# Side-chain replacements in a minibinder against Tenascin-N

The target was a fibronectin type-III domain of human Tenascin-N.

Target sequence: SPTNVVTDRVTEDTATVSWDPVQAVIDKYVVRYTSADGDTKEMAVHKDESSTVLTGLKPGEAYKVYVWAERGNQGSKKADTNALTEID

Starting binder sequence: SFRELFERYVEAEEEYDPKNREEFLEKFLELAREFKKEGPEAFKKFLRFLKIFFNDKGGDDSIVEEIERRLQ

Folding the sequences together gives this model.
């Protein structure tokens, strides 16, 4: 699975998620984020990337973020982190 | 404030060790009380995150249920 998943550069409607790449052959990363209100979204990230920017986030809202790698129909264990957007 | 409490919650979540369940029950219970003082919306958000976290750990809702029971 990816390691050292962190959030950074959090604004009122965005957050940067980054991680240490897996060493195995993979097809892509998947990022899932769930707001404290229960709204869940997923996005795919190219296998050569180790970060992405979440956009369209609600201000002052907490998010649970998961990142995992996929190969074919198989996914790795999920790594997780949290983000809290700025109020302004 | 909510941000300060949320940062404390995140620290506790990252330190969580199922071998020390009682220690973490006390930590999460203290946080739950603080979030409740912040208001009902803050408390609702805390409980949602706590449920998500423990569901990810194999669906161990017992700590969440205990916290809810003690704060009723």
């Amino acid at each position: 699975s990816p390691t050292n998943v962190v959030t950074d550069r959090v604004t009122e409607d965005t957050a940067t998620v980054s991680w240490d790449p897996v060493q195995a052959v993979i097809d892509k990363y998947v990022v899932r984020y769930t707001s404290a209100d229960g709204d869940t979204k997923e996005m795919a990230v190219h296998k050569d990337e180790s970060s992405t920017v979440l956009t369209g986030l609600k201000p002052g809202e907490a998010y649970k973020v998961y990142v995992w790698a996929e190969r074919g129909n198989q996914g790795s264990k999920k790594a997780d982190t949290n983000a809290l957007t700025e109020i302004d | 404030s909510f941000r300060e409490l949320f940062e404390r919650y995140v620290e506790a979540e990252e330190e969580y060790d199922p071998k020390n369940r009682e220690e973490f029950l006390e930590k999460f219970l203290e946080l739950a009380r603080e979030f409740k003082k912040e208001g009902p919306e803050a408390f609702k958000k805390f409980l949602r995150f706590l449920k998500i976290f423990f569901n990810d750990k194999g669906g161990d809702d017992s700590i969440v249920e205990e916290i809810e029971r003690r704060l009723q």

All structures, and all effects on binding, were computed rather than measured.

## Helix 3, the adjoining loop and helix 1

Trial 1 changed the binder's F to A at position 2 and D to L at position 56. F2, in helix 1, had grazed target L84, while the loop residue D56 lay against target Y66, near the like-charged D80. Computed binding held level, and the starting design remained the current lead. L56 touched target Y66, K78 and D80, but binder F6 lost contact with target N82 and L84, possibly offsetting any gain.

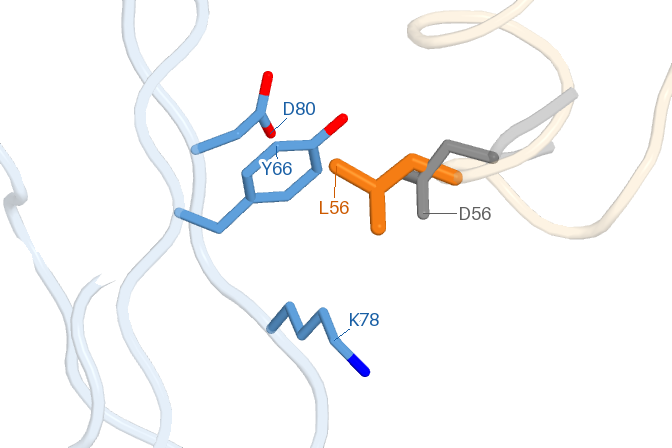
D to L at position 56, with the old side chain gray, the new one orange and target Y66, K78 and D80 blue. Throughout, dashed lines are the polar contacts of just the one model drawn; only those that persist from model to model count as bonds in the text.

Trial 2 combined K to R at position 45 with D to I at position 56. K45, in helix 3, had touched target A36 and formed a salt bridge with target E61. Predicted binding was essentially unchanged, and neither replacement was kept. R45 preserved both contacts and I56 met target Y66 and D80, suggesting some latitude at both positions.

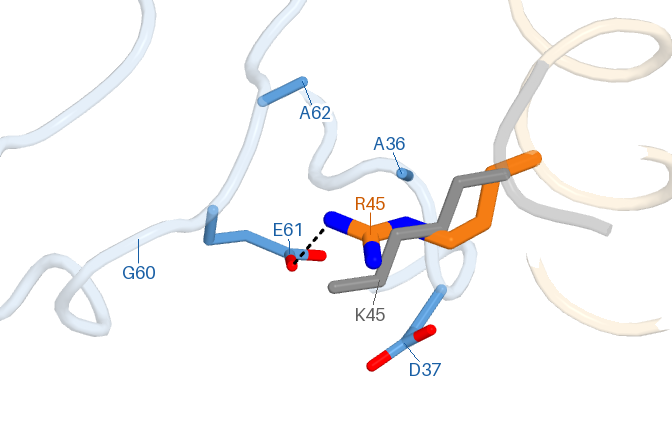
K to R at position 45, with target A36, D37 and E61.

Trial 3 changed F to V at position 2, E to L at position 13 and R to T at position 48. E13 had formed a salt bridge with target K64 and a hydrogen bond with target N82. R48 had lain along target A36, D37 and G38, hydrogen bonding to the A36 backbone. Computed binding went down. The variant could not be placed reliably, perhaps because both helices had lost polar anchors.

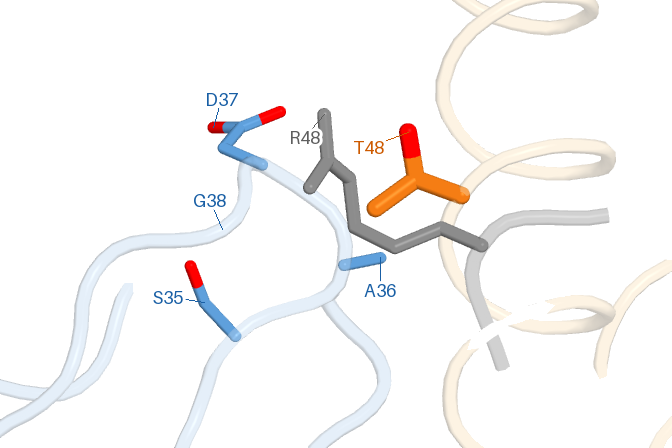
R to T at position 48, with target A36, D37 and G38.

Trial 4 introduced E to K at position 13, F to M at position 49 and D to E at position 56. F49 had covered target A36, A62, Y63 and K64. The variant was a far poorer predicted binder, with no dependable bound model. Repulsion between binder K13 and target K64 was one plausible cause.

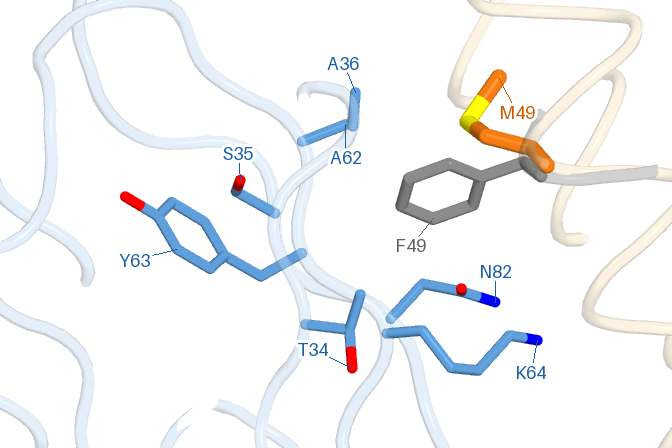
F to M at position 49, overlaid on the earlier pose, with target A36, A62, Y63 and K64.

Trial 5 paired F to D at position 2 with I to L at position 52, where the isoleucine had rested on target K64. Computed binding went up, and this variant became the current lead. L52 kept that contact, reached target T34 and made a backbone hydrogen bond to target Y66. D2 had no lasting contact, but binder R3 gained contacts with target G60 and the L84 backbone, and binder E7 met target L84. Leucine's shape may have fitted better, although either replacement could have contributed.

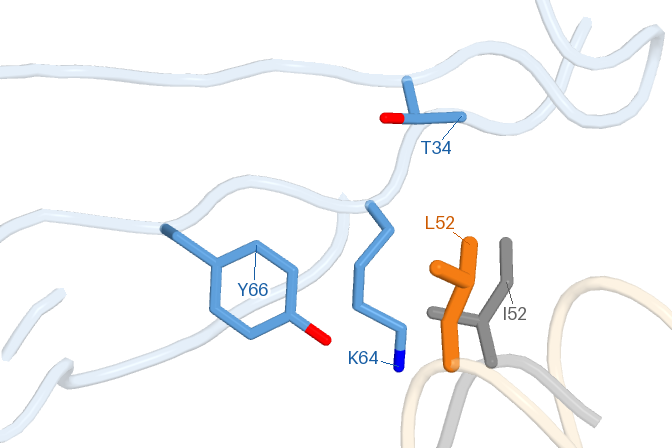
I to L at position 52, with target T34, K64 and Y66.

## Around target K64

Trial 6 changed E to K at position 7, E to D at position 13 and D to T at position 56. The old residues had touched target L84, K64 and N82, and Y66, respectively. The result was a poorer predicted binder. K7 still met target L84, and T56 had no stable partner. D13 kept the salt bridge but lost the hydrogen bond to target N82, probably because aspartate is shorter.

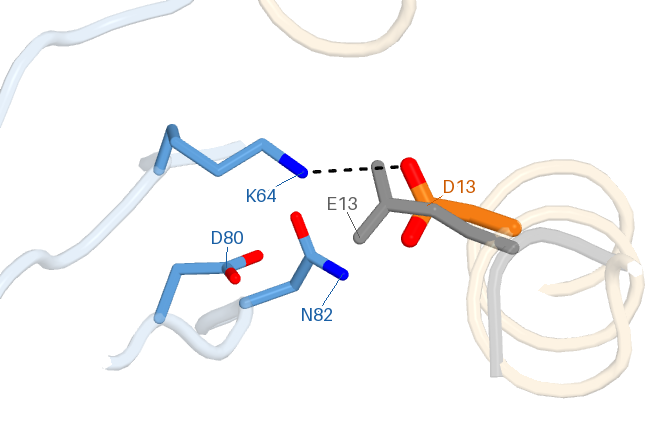
E to D at position 13, with target K64, D80 and N82.

Trial 7 combined E to R at position 41, F to M at position 49 and F to Y at position 53. Unlike the well-packed F49, E41 had made no persistent contact, and F53 had only brushed target K64, Y66 and D80. This was a better predicted binder and became the current lead. M49 and Y53 kept their predecessors' contacts, while new salt bridges joined binder R41 to target D37 and binder D56 to target K78. Charge pairing or methionine's flexibility may have helped.

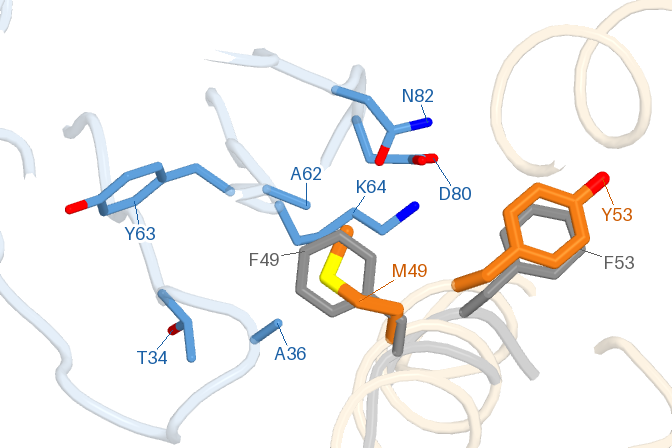
F to M at position 49 and F to Y at position 53, with target A36, A62, Y63, K64 and D80.

Trial 8 changed V to I at position 10, K to M at position 45 and L to H at position 52. V10 had touched target N82 and L84, K45 had paired with target E61, and L52 had lain on target T34 and K64. Computed binding went down sharply, leaving the binder's placement uncertain. The loss of a charge and a polar ring at a packing site were both possible causes.

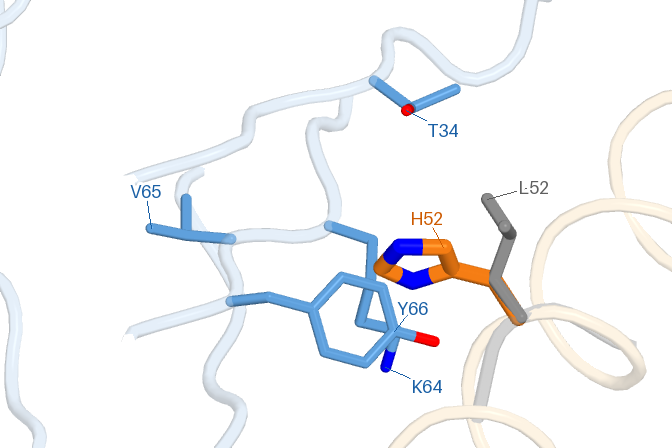
L to H at position 52, overlaid on the earlier pose, with target T34, K64 and Y66.

## Around the target's A36 and E61 loops

Trial 9 introduced F to I at position 6, E to Q at position 13 and R to H at position 48. F6 had nestled against target A36, A62 and L84, while E13 and R48 supplied the polar contacts already described. The variant was a much poorer predicted binder and had no trustworthy pose. Removing an aromatic ring and two charges may have weakened several anchors at once.

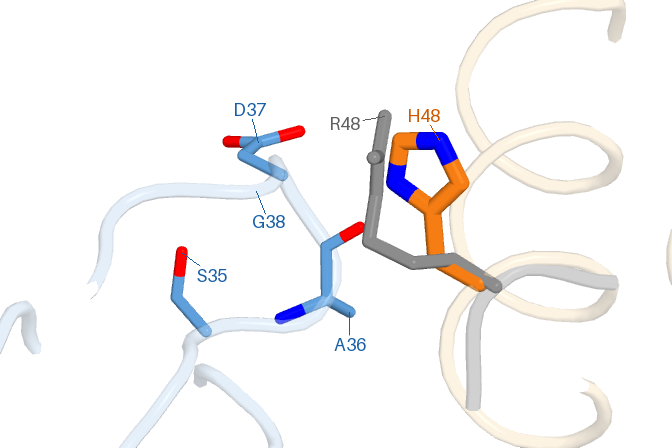
R to H at position 48, overlaid on the earlier pose, with target A36, D37 and G38.

Trial 10 changed F to D at position 6 and L to A at position 52, which had faced the patches around target A62 and K64. Computed binding went far down, and no convincing complex emerged. Charged aspartate and small alanine probably could not replace the packing of two large nonpolar side chains.

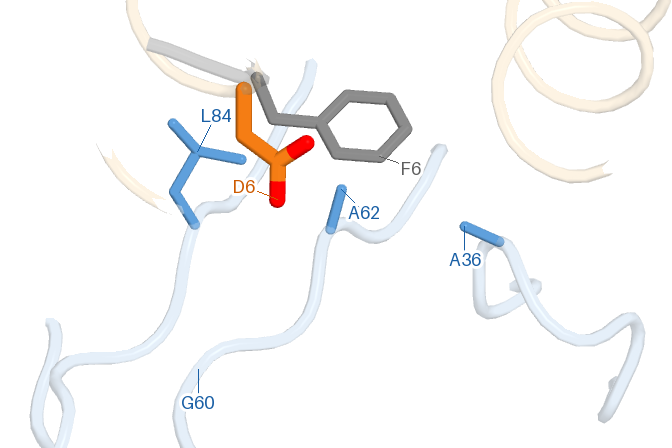
F to D at position 6, overlaid on the earlier pose, with target A36, A62 and L84.

Trial 11 combined R to I at position 41, K to N at position 45 and N to Q at position 55. R41 and K45 had paired with target D37 and E61, and N55 had skimmed target Y66. A far poorer predicted binder resulted, with its orientation unresolved. Losing both positive charges opposite these acidic residues was a likely factor.

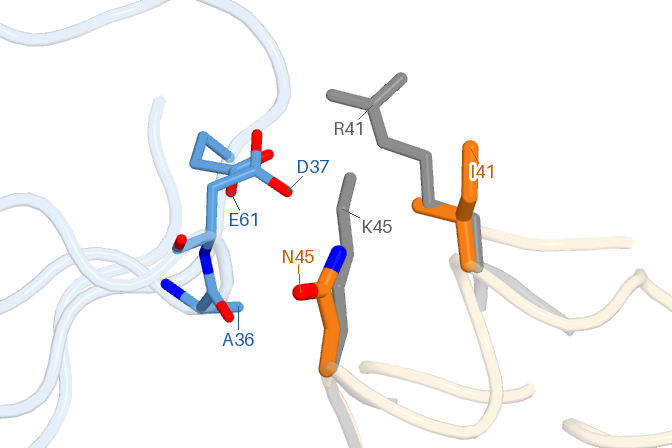
K to N at position 45 and R to I at position 41, overlaid on the earlier pose, with target A36, D37 and E61.

Trial 12 changed R to I at position 41, R to H at position 48 and Y to D at position 53. Both arginines had engaged target D37, whereas Y53 made only glancing contacts. Computed binding went down steeply. D53 formed a salt bridge with target K64, but I41 had no partner, H48 held only target A36, and M49 lost target A62 and Y63. The new charge pair apparently could not make up for these losses.

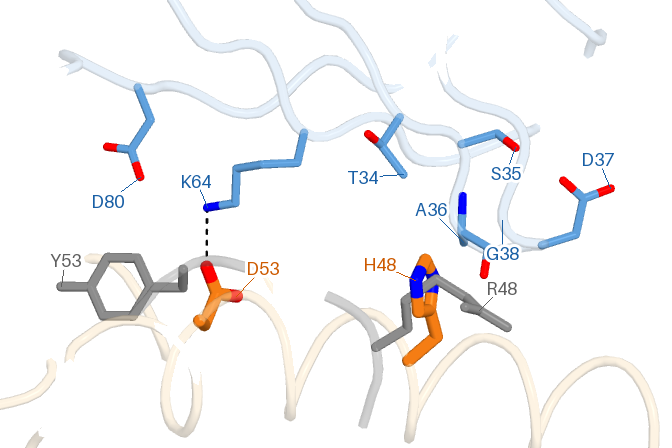
R to H at position 48 and Y to D at position 53, with target A36, D37, K64 and D80.

Trial 13 paired F to Y at position 6, beside target A62, with E to L at position 13, opposite target K64. The variant was a much poorer predicted binder and could not be positioned with confidence. Leucine cannot form a salt bridge, and the tyrosine hydroxyl may have suited the nonpolar patch poorly.

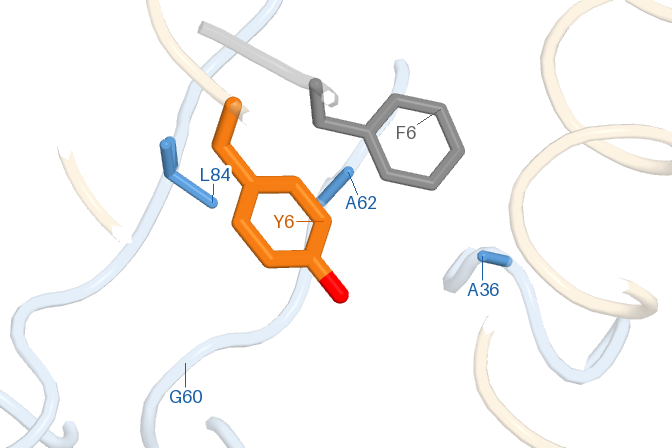
F to Y at position 6, with target A36, G60, A62 and L84.

Trial 14 introduced R to P at position 3 and R to S at position 48. R3 had touched target G60, L84 and I87 and hydrogen bonded to the L84 and T85 backbone, while R48 lined the target's A36 loop. Computed binding went down greatly, with no reliable geometry. Both new residues probably lacked the necessary reach, and proline may also have disturbed helix 1.

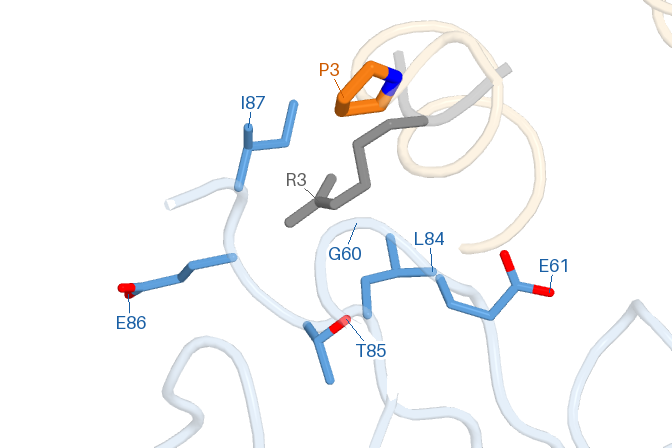
R to P at position 3, overlaid on the earlier pose, with target G60, L84, T85 and I87.

Trial 15 changed E to Y at position 7, E to H at position 13 and K to L at position 45. The old residues had engaged target L84, K64 and E61, respectively. This was a far poorer predicted binder, without a settled pose, plausibly because two salt bridges were removed together.

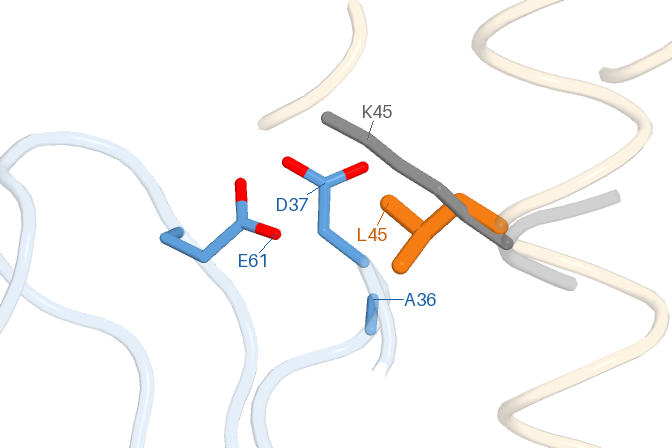
K to L at position 45, overlaid on the earlier pose, with target A36, D37 and E61.

## Contacts with target D37, Y66 and L84

Trial 16 combined R to H at position 41 with N to H at position 55, opposite target D37 and Y66. Computed binding stayed about the same, and the current lead was retained. H41 hydrogen bonded to target D37, perhaps standing in for the salt bridge, and H55 only grazed target Y66.

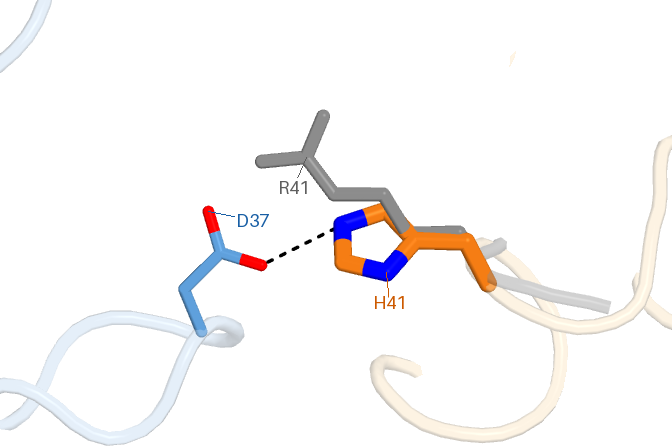
R to H at position 41, with target D37.

Trial 17 changed A to I at position 12, R to E at position 41 and L to I at position 47. Only R41 had touched the target consistently. The variant was a comparable predicted binder and was not adopted. None of the new residues made a lasting contact, and the salt bridges to target D37 and K78 disappeared. These pairs therefore seemed dispensable, although new packing by binder K45 and D56 may have compensated.

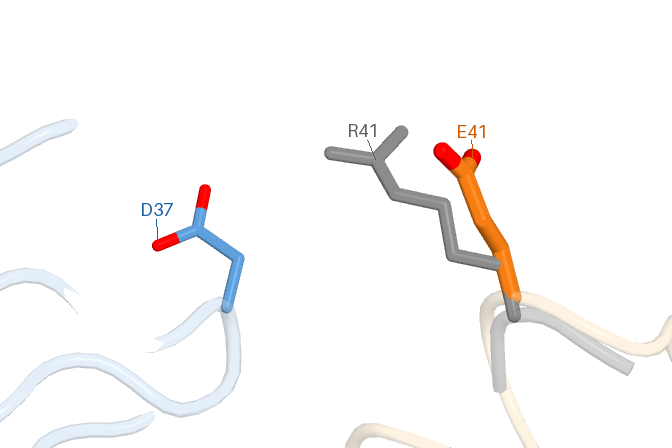
R to E at position 41, with target D37.

Trial 18 introduced E to R at position 7, V to I at position 10 and N to V at position 55. E7 had rested on target L84 and V10 on target N82 and L84, while N55 scarcely reached target Y66. Computed binding went up, making this the current lead. V55 packed against target Y66 and I10 kept both contacts, though binder R7 only brushed target L84 and binder F6 lost it. Nonpolar contact with the tyrosine ring was a plausible contributor. The result also suggested that I10 alone did not explain trial 8.

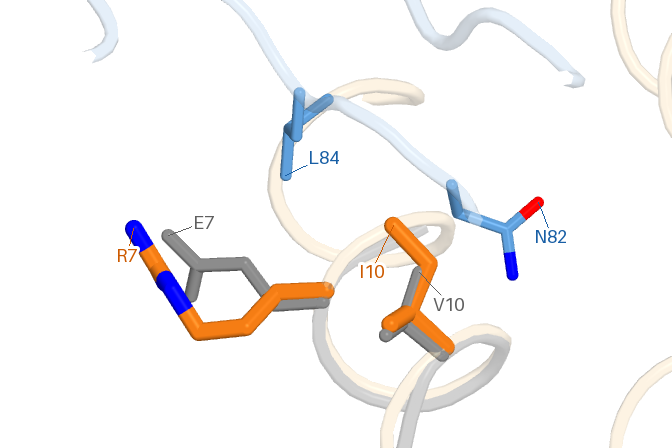
V to I at position 10 and E to R at position 7, with target N82 and L84.

Trial 19 changed R to K at position 7, R to I at position 48 and L to Q at position 52. R7 had skimmed target L84, R48 had held the target's A36 loop, and L52 had covered target T34, K64 and Y66. The variant was a far poorer predicted binder. All three new residues made only marginal contact, and binder M49 lost target Y63 and K64, suggesting that helix 3 had loosened.

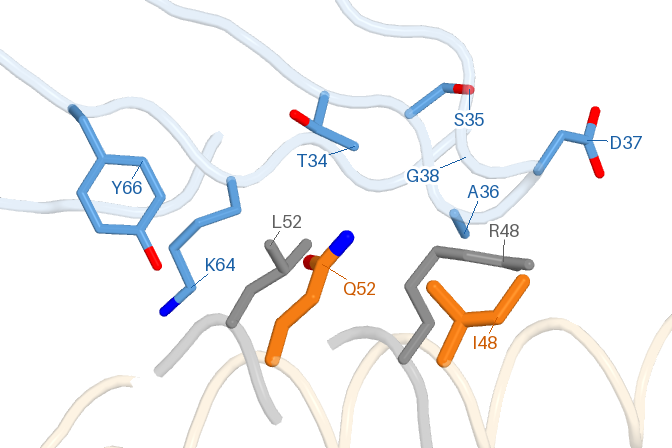
R to I at position 48 and L to Q at position 52, with target T34, A36, D37, K64 and Y66.

## The whole interface

The best design came from trial 18 and also carried the replacements from trials 5 and 7. It was a far better predicted binder than the starting design, and its interface was modelled with confidence.

Final binder sequence: SDRELFRRYIEAEEEYDPKNREEFLEKFLELAREFKKEGPRAFKKFLRMLKLYFVDKGGDDSIVEEIERRLQ

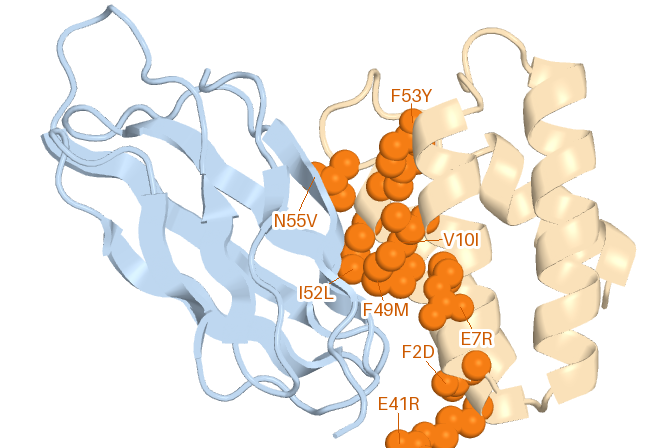
The final complex, with the target pale blue, the binder pale orange and side chains that differ from the start as orange spheres.

Every trial changed several residues, so individual preferences remained inferences. The predictions favored a nonpolar center on the binder: F6 against target A36 and A62, I10 against target N82 and L84, M49 across target A36 and A62 to K64, and L52 against target T34, K64 and Y66. Binder V55 extended the packing on target Y66. Valine at position 10 and phenylalanine at position 49 were also accommodated.

Around this center, the predictions favored long, charged binder side chains: R3 reaching the target T85 backbone and E86, E13 linking target K64 and N82, lysine or arginine at position 45 facing target E61, and R48 along target A36 to G38. Binder D56 and K57 added salt bridges to target K78 and D80, although position 56, like positions 2 and 41, tolerated varied chemistry.

The changes to avoid, according to the predictions, were replacing the binder's F6, E13 or R48, removing the positive charge at position 45, and placing a small or polar residue at position 52. Computed binding went down in every variant that included one of them.